A binder for this OmpA family protein from bacteria faces a mixed chemical problem. The site runs across loops, helices and strands, with acidic and basic side chains lying among exposed hydrophobic ones. Covering the greasy parts releases water, but any charge buried along the way needs a partner.

The target sequence is: MKPDGAKILDRLVEFLNQNPDKRVELEGHADWIGTEKYNQGLSERRAASVRNYLVKKGINLNRITTRGFGELKPIADNKTREGRAKNRRVEVKVR

The starting binder, a nanobody (VHH), is: QVQLQESGGGLVQAGGSLRLSCAASGNSDSFDWMGWYRQAPGKEREFVAAIRDTGRTAYADSVKGRFTISRDNAKNTVYLQMNSLKPEDTAVYYCASGFPVYWGQGTQVTVSS

Predicted structure:
Amino acid sequence: MKPDGAKILDRLVEFLNQNPDKRVELEGHADWIGTEKYNQGLSERRAASVRNYLVKKGINLNRITTRGFGELKPIADNKTREGRAKNRRVEVKVR
Amino acid sequence: QVQLQESGGGLVQAGGSLRLSCAASGNSDSFDWMGWYRQAPGKEREFVAAIRDTGRTAYADSVKGRFTISRDNAKNTVYLQMNSLKPEDTAVYYCASGFPVYWGQGTQVTVSS
């Protein structure tokens, strides 16, 4: 996990500690490179990596769900390196 | 070169329905993934729905259960059936293809309360 990503996730940990009734859904995403099946697995693993970080920081597993969306929900142009980097992401949905 | 032409937008009362269409022409390699995005005034463009040539679909949480995306591969046309429309669905709706690389000009959907 990159240092900037850890800073963002640490803020999420603090939010969840301060709001014990909240739950989080982690939605993993991929860019368009690779097969649909490969990207589904990758997106699931990406979300699971974030879940594992939150658990390591003390967030109870029963407050976290994960889903992978493969390459189906792009937020940026997949033909550019910058766009593909933006698409490779985990979205956090607070419930 | 790819061309995307949206149709079916308009003015509708809250609770109503509209069906958007998007006809695609040109390089068919770019039509494996087709989708809809929308943009309200002063907001960023947001994902609405997408469909693969395999039939697999995805939806934004805000429209799930109300909107249905479908496609006719023989016509290279994607549809967005929008039911139970709310004023917050008001936006310009853009058809997209190529994950997304290509964009239509947009069609206005206005939902009055």
């Amino acid at each position: 996990m990159k240092p900037d990503g850890a800073k963002i996730l640490d803020r999420l940990v603090e939010f969840l500690n301060q709001n014990p009734d909240k739950r989080v859904e982690l939605e993993g995403h991929a860019d368009w490179i690779g097969t649909e099946k490969y990207n589904q697995g990758l997106s699931e693993r990406r979300a699971a990596s974030v879940r594992n970080y939150l658990v390591k920081k003390g967030i109870n597993l029963n407050r976290i769900t994960t889903r992978g969306f493969g390459e189906l929900k792009p937020i940026a142009d997949n033909k550019t390196r910058e766009g593909r980097a933006k698409n490779r992401r985990v979205e956090v949905k607070v419930r | 070169q790819v061309q995307l032409q949206e149709s079916g937008g308009g003015l509708v009362q809250a609770g109503g329905s509209l069906r958007l269409s998007c006809a695609a022409s040109g390089n068919s390699d770019s039509f494996d993934w087709m989708g809809w995005y929308r943009q309200a005034p002063g907001k960023e463009r947001e994902f609405v729905a997408a469909i693969r040539d395999t039939g697999r679909t995805a939806y934004a949480d805000s429209v799930k259960g109300r909107f249905t995306i479908s496609r006719d591969n023989a016509k290279n046309t994607v549809y967005l059936q929008m039911n139970s429309l709310k004023p917050e669905d008001t936006a310009v709706y853009y058809c997209a293809s190529g994950f997304p690389v290509y964009w239509g000009q947009g069609t206005q959907v206005t939902v009055s309360s």

Residues are numbered sequentially along each chain, rather than by an antibody scheme. All structures and binding outcomes here are computed, and none is measured. Each round modifies the current lead, initially the starting nanobody, and is compared with it.

## Round 1: Arg56Leu and Val101Asp

When Arg56Leu and Val101Asp are applied, contact with the target should weaken sharply. In the lead, CDR2's Arg56 forms a salt bridge with target Glu36, hydrogen-bonds to Gln40 and rests against Leu72, while CDR3's Val101 touches target Lys79. The variant has no reliable pose. Leucine cannot supply arginine's polar bonds, and aspartate gives up a nonpolar surface, so either could be responsible.

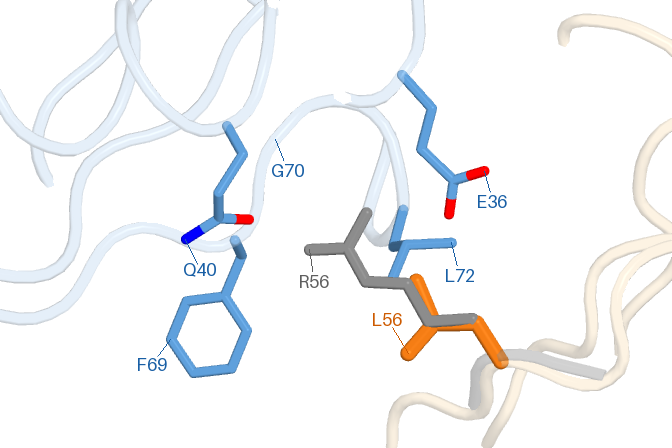
Arg56Leu near target Glu36, Gln40 and Leu72, overlaid on the earlier pose, with the old side chain gray, the new one orange and target residues blue. Here and below, any dashes link polar atoms that lie close in one sampled model; only those that persist from model to model count as bonds in the text.

## Round 2: Arg56Lys

The predicted verdict on Arg56Lys is reduced binding. Lysine keeps the positive charge, yet the complex cannot be placed with confidence. This isolated substitution suggests that charge is insufficient: arginine's broad guanidinium group may reach target Glu36 and Gln40 in a way that lysine's amine cannot.

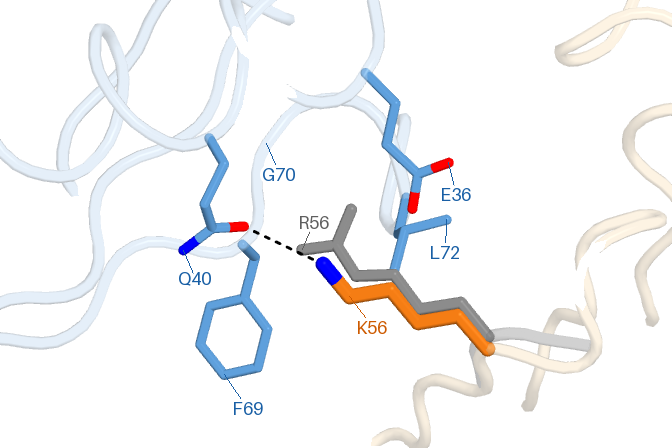
Arg56Lys beside target Glu36, Gln40 and Leu72.

## Round 3: Thr54Ser and Gly98Tyr

If Thr54Ser and Gly98Tyr are tested, they should come out ahead of the current lead. In CDR2, Thr54 only grazes target Glu36, whereas serine hydrogen-bonds to it. In CDR3, Gly98 hardly reaches target Trp32, whereas tyrosine lies against it. Either gain could outweigh the binder's Asp53 now sitting near the like-charged Glu36. Both substitutions are carried forward.

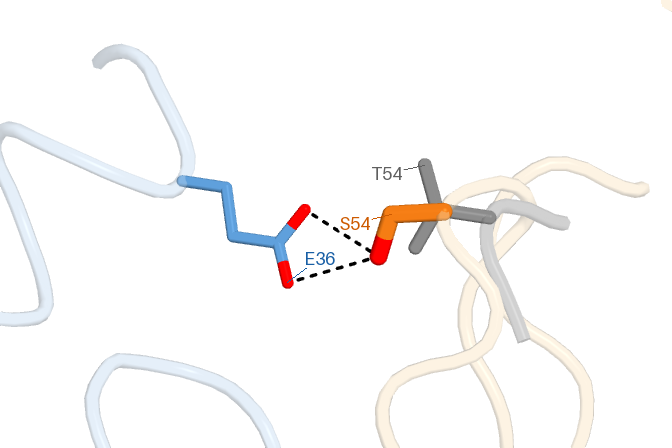
Thr54Ser beside target Glu36.

## Round 4: Arg52Tyr and Phe99Gly

Arg52Tyr with Phe99Gly on the target: probable severe impairment. CDR2's Arg52 makes salt bridges with target Glu36 and Glu71 and leans on Leu72. CDR3's Phe99 nestles against target Trp32, Glu71 and Asn78. No dependable pose emerges, plausibly because the pair removes both a compensating charge and a large packing surface.

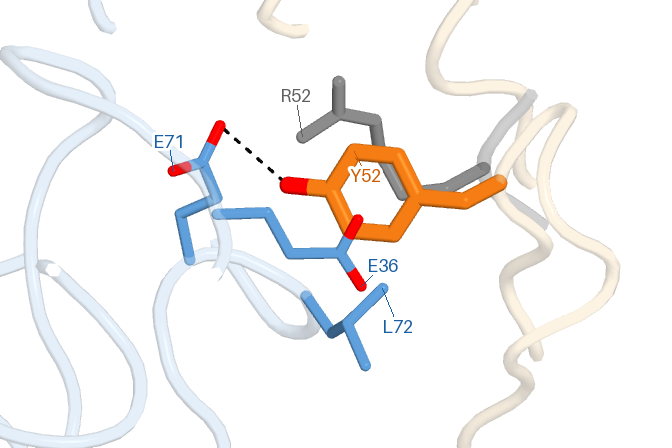
Arg52Tyr beside target Glu36, Glu71 and Leu72.

## Round 5: Ser54Tyr and Phe99Leu

With Ser54Tyr and Phe99Leu in place, predicted binding weakens greatly. The model finds no convincing arrangement. Tyrosine retains a hydroxyl but holds it much farther out than the serine that bonds to target Glu36. Leucine stays hydrophobic but offers no flat ring to target Trp32. Their effects cannot be separated.

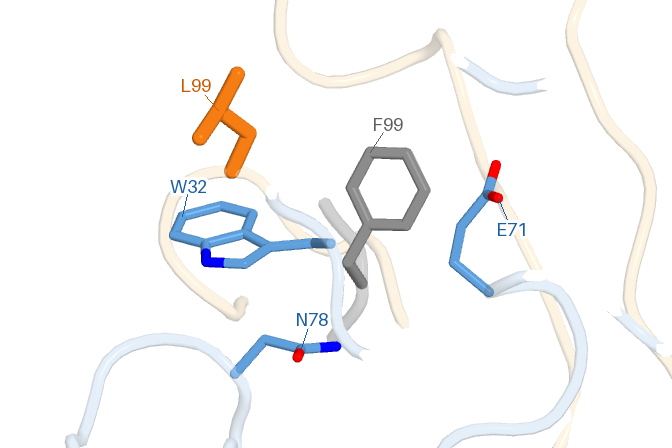
Phe99Leu near target Trp32, Glu71 and Asn78, overlaid on the earlier pose.

## Round 6: Ala50Val and Arg52Lys

The computed verdict on Ala50Val and Arg52Lys is much reduced binding. CDR2's Ala50 just brushes target Leu72, and the variant's placement is uncertain. Valine may crowd that spot, or lysine may fail to span target Glu36 and Glu71 as arginine does. Keeping the charge does not rescue this pair.

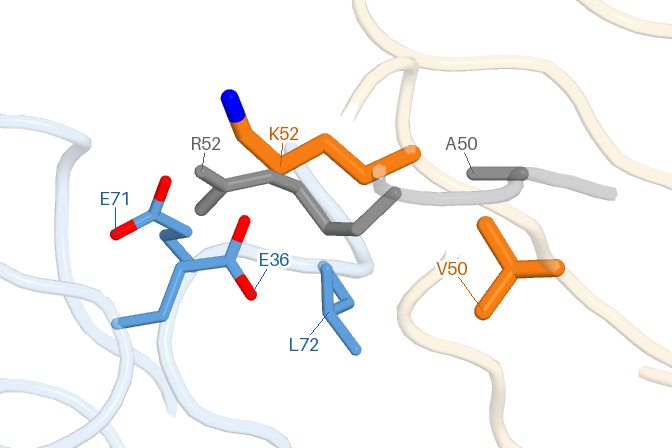
Arg52Lys and Ala50Val near target Glu36, Glu71 and Leu72.

## Round 7: Arg52Thr and Phe99Leu

Tested together, Arg52Thr and Phe99Leu should finish far behind the current lead. No trustworthy pose is available. Threonine is short and neutral, so it cannot reproduce the salt bridges to target Glu36 and Glu71. Leucine again removes the ring beside target Trp32, and again its own share is unknown.

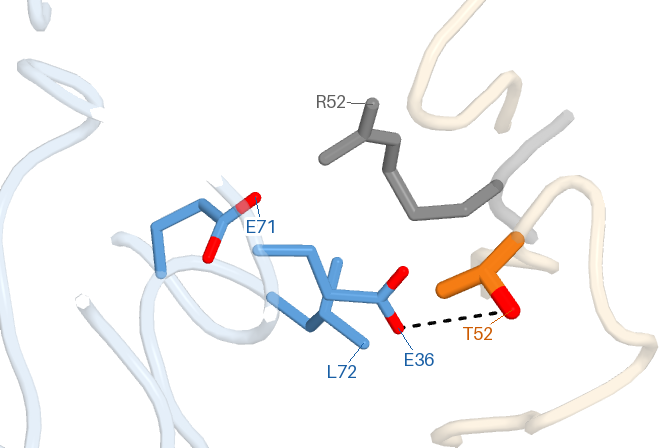
Arg52Thr beside target Glu36, Glu71 and Leu72.

## Round 8: Arg52Leu and Arg56Lys

Arg52Leu with Arg56Lys on the target: a heavy loss is probable. In this lead, Arg56 contacts target Gln40 and Leu72, while Arg52 supplies the salt bridges to Glu36 and Glu71. The variant's pose is unresolved. Arg56Lys alone cost less in an earlier lead, which hints that leucine adds damage by leaving those acids unpaired.

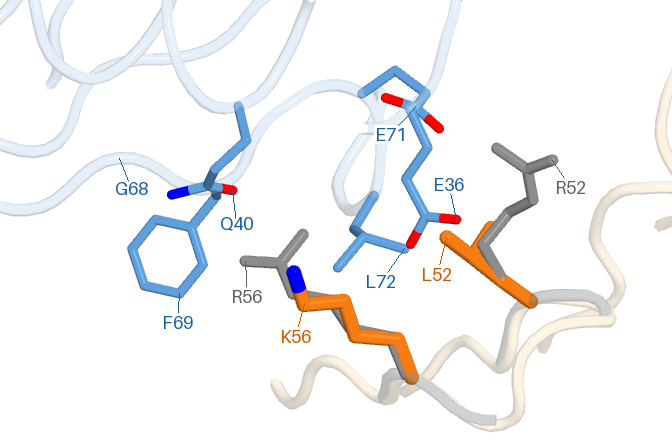
Arg56Lys and Arg52Leu near target Glu36, Gln40, Glu71 and Leu72, overlaid on the earlier pose.

## Round 9: Ala50Leu and Ser54Glu

When Ala50Leu and Ser54Glu are introduced, the interface should weaken drastically. Without a credible pose, the explanation rests on chemistry. Glutamate replaces a hydrogen-bond donor with a negative charge next to target Glu36. Leucine may also be too large for the space beside target Leu72, since alanine's light contact does not guarantee spare room.

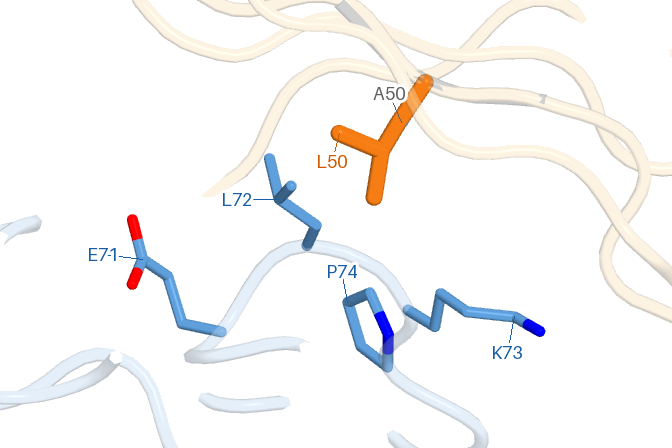
Ala50Leu near target Glu71, Leu72, Lys73 and Pro74, overlaid on the earlier pose.

## Round 10: Trp33Ser and Pro100Ala

The expected verdict on Trp33Ser and Pro100Ala is far poorer binding. CDR1's Trp33 covers target Leu72 and Pro74 and hydrogen-bonds to the Leu72 backbone, while CDR3's Pro100 also meets Pro74. The variant yields no settled complex. Shrinking both side chains probably strips much of the cover from this hydrophobic stretch.

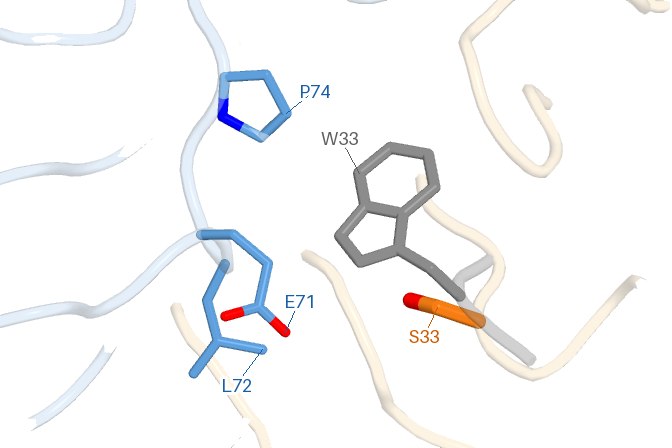
Trp33Ser near target Glu71, Leu72 and Pro74, overlaid on the earlier pose.

## Round 11: Ser30Leu and Pro100Leu

Put to the test, Ser30Leu and Pro100Leu should outperform the current lead. Position 30 in CDR1 makes no lasting target contact before or after. Leu100 extends proline's contact with target Pro74 to Ile75 and Ala76. The binder's Phe99 gains a backbone-to-backbone hydrogen bond with target Asn78, while its Tyr59 loses a backbone bond to Lys73. The contacts point toward Leu100, though it is not tested alone. Both substitutions are kept.

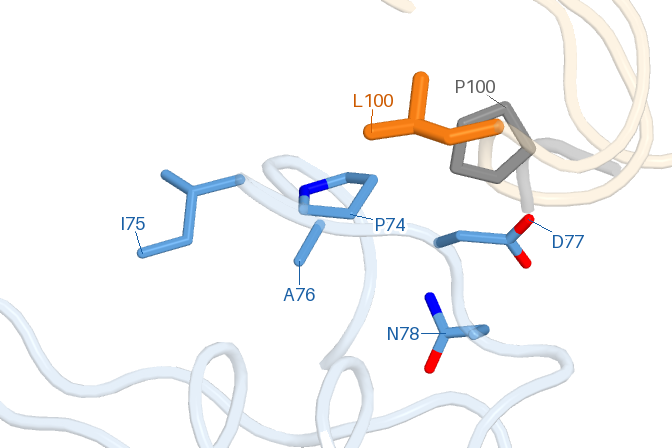
Pro100Leu beside target Pro74, Ile75 and Ala76.

## Round 12: Arg52Gly and Ser54Tyr

Arg52Gly with Ser54Tyr on the target: probable major impairment. No secure pose is found. Glycine abandons the salt bridges to target Glu36 and Glu71, and bulky tyrosine replaces the serine bonded to Glu36. Both thus disturb the same acidic patch, a likely reason for the loss.

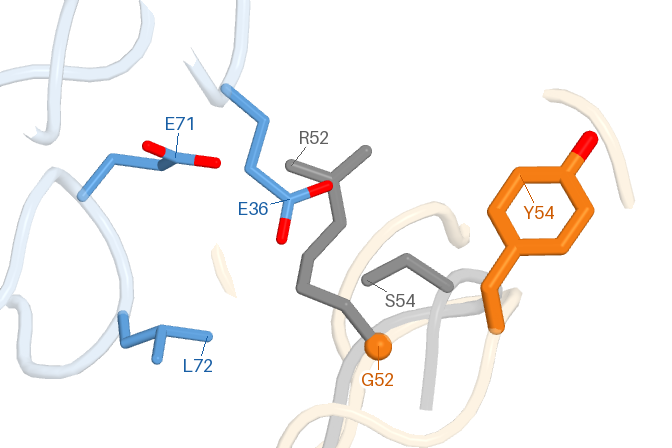
Arg52Gly and Ser54Tyr near target Glu36, Glu71 and Leu72, overlaid on the earlier pose.

## Round 13: Trp33Phe and Ser54Gly

Once Trp33Phe and Ser54Gly are applied, binding should fall steeply. Phenylalanine still covers target Leu72 and Pro74 but, lacking the indole NH, loses the bond to Leu72's backbone. Glycine loses the bond to target Glu36. The binder's Val101 also slips off target Trp32, while its Asp61 gains a salt bridge with Arg67. Packing alone seems insufficient, although either missing hydrogen bond could matter more.

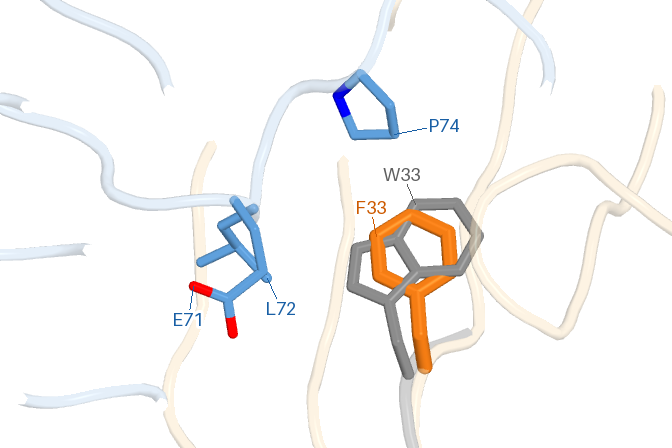
Trp33Phe beside target Glu71, Leu72 and Pro74.

## Round 14: Ser54Thr and Phe99Trp

The modelled verdict on Ser54Thr and Phe99Trp is essentially unchanged binding. Threonine keeps the hydrogen bond to target Glu36 here, so serine is not uniquely able to make it. Tryptophan retains the packing against target Trp32, Glu71 and Asn78 and adds a bond to Glu71's backbone. The binder's Arg52 loses its bridge to Glu36, while Asp53 no longer sits near that acid. Gains and losses may cancel, and the lead stands.

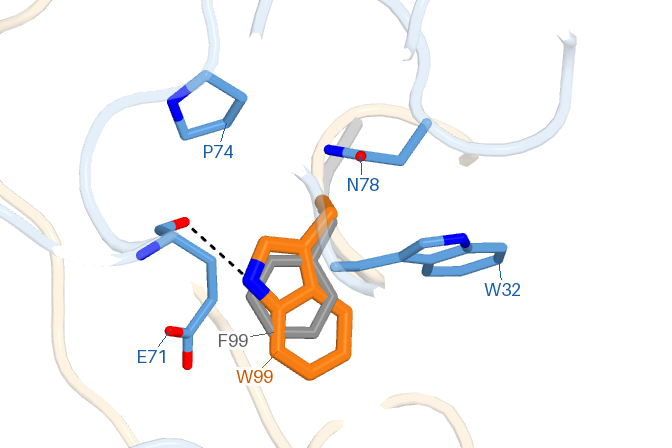
Phe99Trp among target Trp32, Glu71, Pro74 and Asn78.

## Round 15: Leu30Phe and Leu100Gly

If Leu30Phe and Leu100Gly are tested, they should trail the current lead. Position 30 still has no stable target contact. Glycine surrenders the packing on target Pro74, Ile75 and Ala76, and neighboring Phe99 loses its packing and backbone-to-backbone bond with target Asn78. The binder's Tyr59 regains its bond to Lys73 and Asp53 leaves Glu36, but these apparently do not compensate. A substantial side chain at position 100 may help seat CDR3.

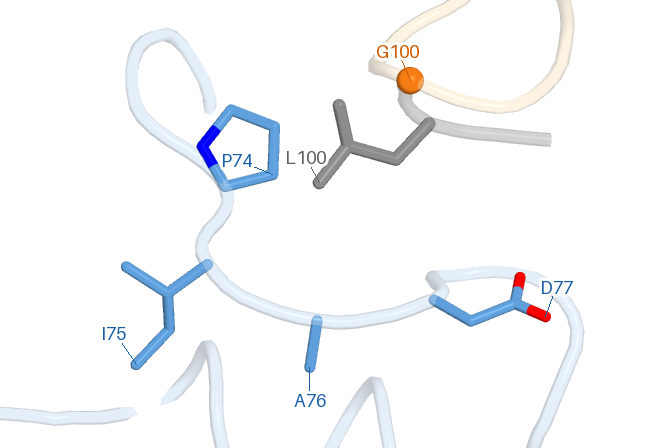
Leu100Gly beside target Pro74, Ile75 and Ala76.

## Round 16: Phe99Tyr and Leu100Phe

Phe99Tyr with Leu100Phe on the target: probably a wash. Tyr99 still meets target Trp32, Glu71 and Asn78, and Phe100 still covers Pro74, Ile75 and Ala76. The backbone-to-backbone bond with Asn78 and the contact between binder Val101 and Trp32 disappear, at little apparent net cost. Both positions seem to accept other large side chains, but neither substitution is kept.

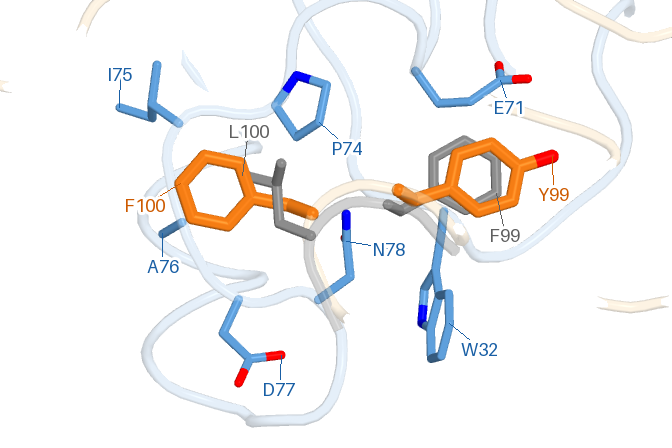
Phe99Tyr and Leu100Phe near target Trp32, Glu71, Pro74, Ile75, Ala76 and Asn78.

## Round 17: Tyr98His

When Tyr98His is applied, the interaction with the target should strengthen. Histidine lies against target Trp32, just as tyrosine does. The gain belongs to this single substitution, but the contacts do not explain it; the smaller, more polar ring may simply fit better. His98 joins the lead.

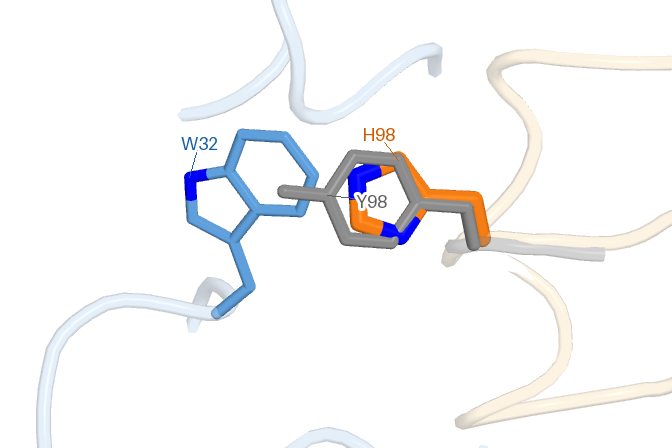
Tyr98His beside target Trp32.

## Round 18: Ser54Asp and Val101Ile

The predicted verdict on Ser54Asp and Val101Ile is greatly reduced binding. No reliable complex results. Aspartate puts negative charge where serine bonds to target Glu36, beside the binder's already acidic Asp53. Isoleucine enlarges a valine that touches target Trp32 and Lys79. Repulsion is the likelier explanation, echoing Ser54Glu, but crowding cannot be excluded.

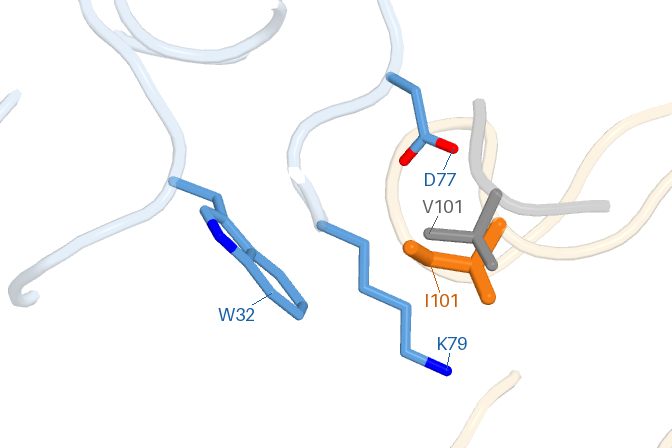
Val101Ile near target Trp32, Asp77 and Lys79.

## What this target wants

The best design is the lead from round 17, carrying Ser30Leu, Thr54Ser, Gly98His and Pro100Leu. Its predicted binding is far better than the starting nanobody's, and its interface is modelled with confidence.

Its sequence is: QVQLQESGGGLVQAGGSLRLSCAASGNSDLFDWMGWYRQAPGKEREFVAAIRDSGRTAYADSVKGRFTISRDNAKNTVYLQMNSLKPEDTAVYYCASHFLVYWGQGTQVTVSS

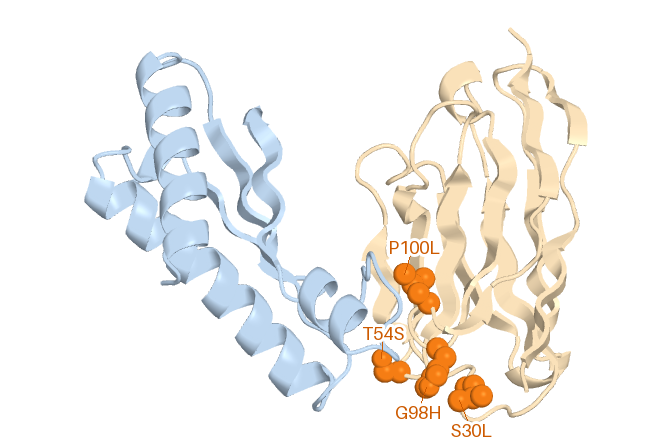
The final complex, with the target pale blue, the binder pale orange and side chains that differ from the start shown as orange spheres.

Because most substitutions come in pairs, preferences at single positions are largely inferences. In CDR2, the predictions favor Arg52 against target Glu36 and Glu71, Arg56 against Gln40 and Leu72, and a small hydroxyl side chain at position 54 to bond with Glu36.

For the target's hydrophobic loop, they favor binder Trp33, which combines packing on Leu72 and Pro74 with a backbone hydrogen bond, and leucine or phenylalanine at position 100 to cover Pro74 through Ala76. Around target Trp32, they favor histidine at 98, an aromatic ring at 99 and the original Val101. Binder Tyr37, Phe47 and Ala58 also contact the loop, and Asp61 pairs with target Arg67 and Arg95, but these positions are untested. Position 30 has no evident role at the interface.

The predictions argue against replacing either CDR2 arginine, even with lysine, or replacing Trp33. They also disfavor enlarging Ala50, placing an acid, tyrosine or glycine at 54, losing the ring at 99, and shrinking position 100 to alanine or glycine.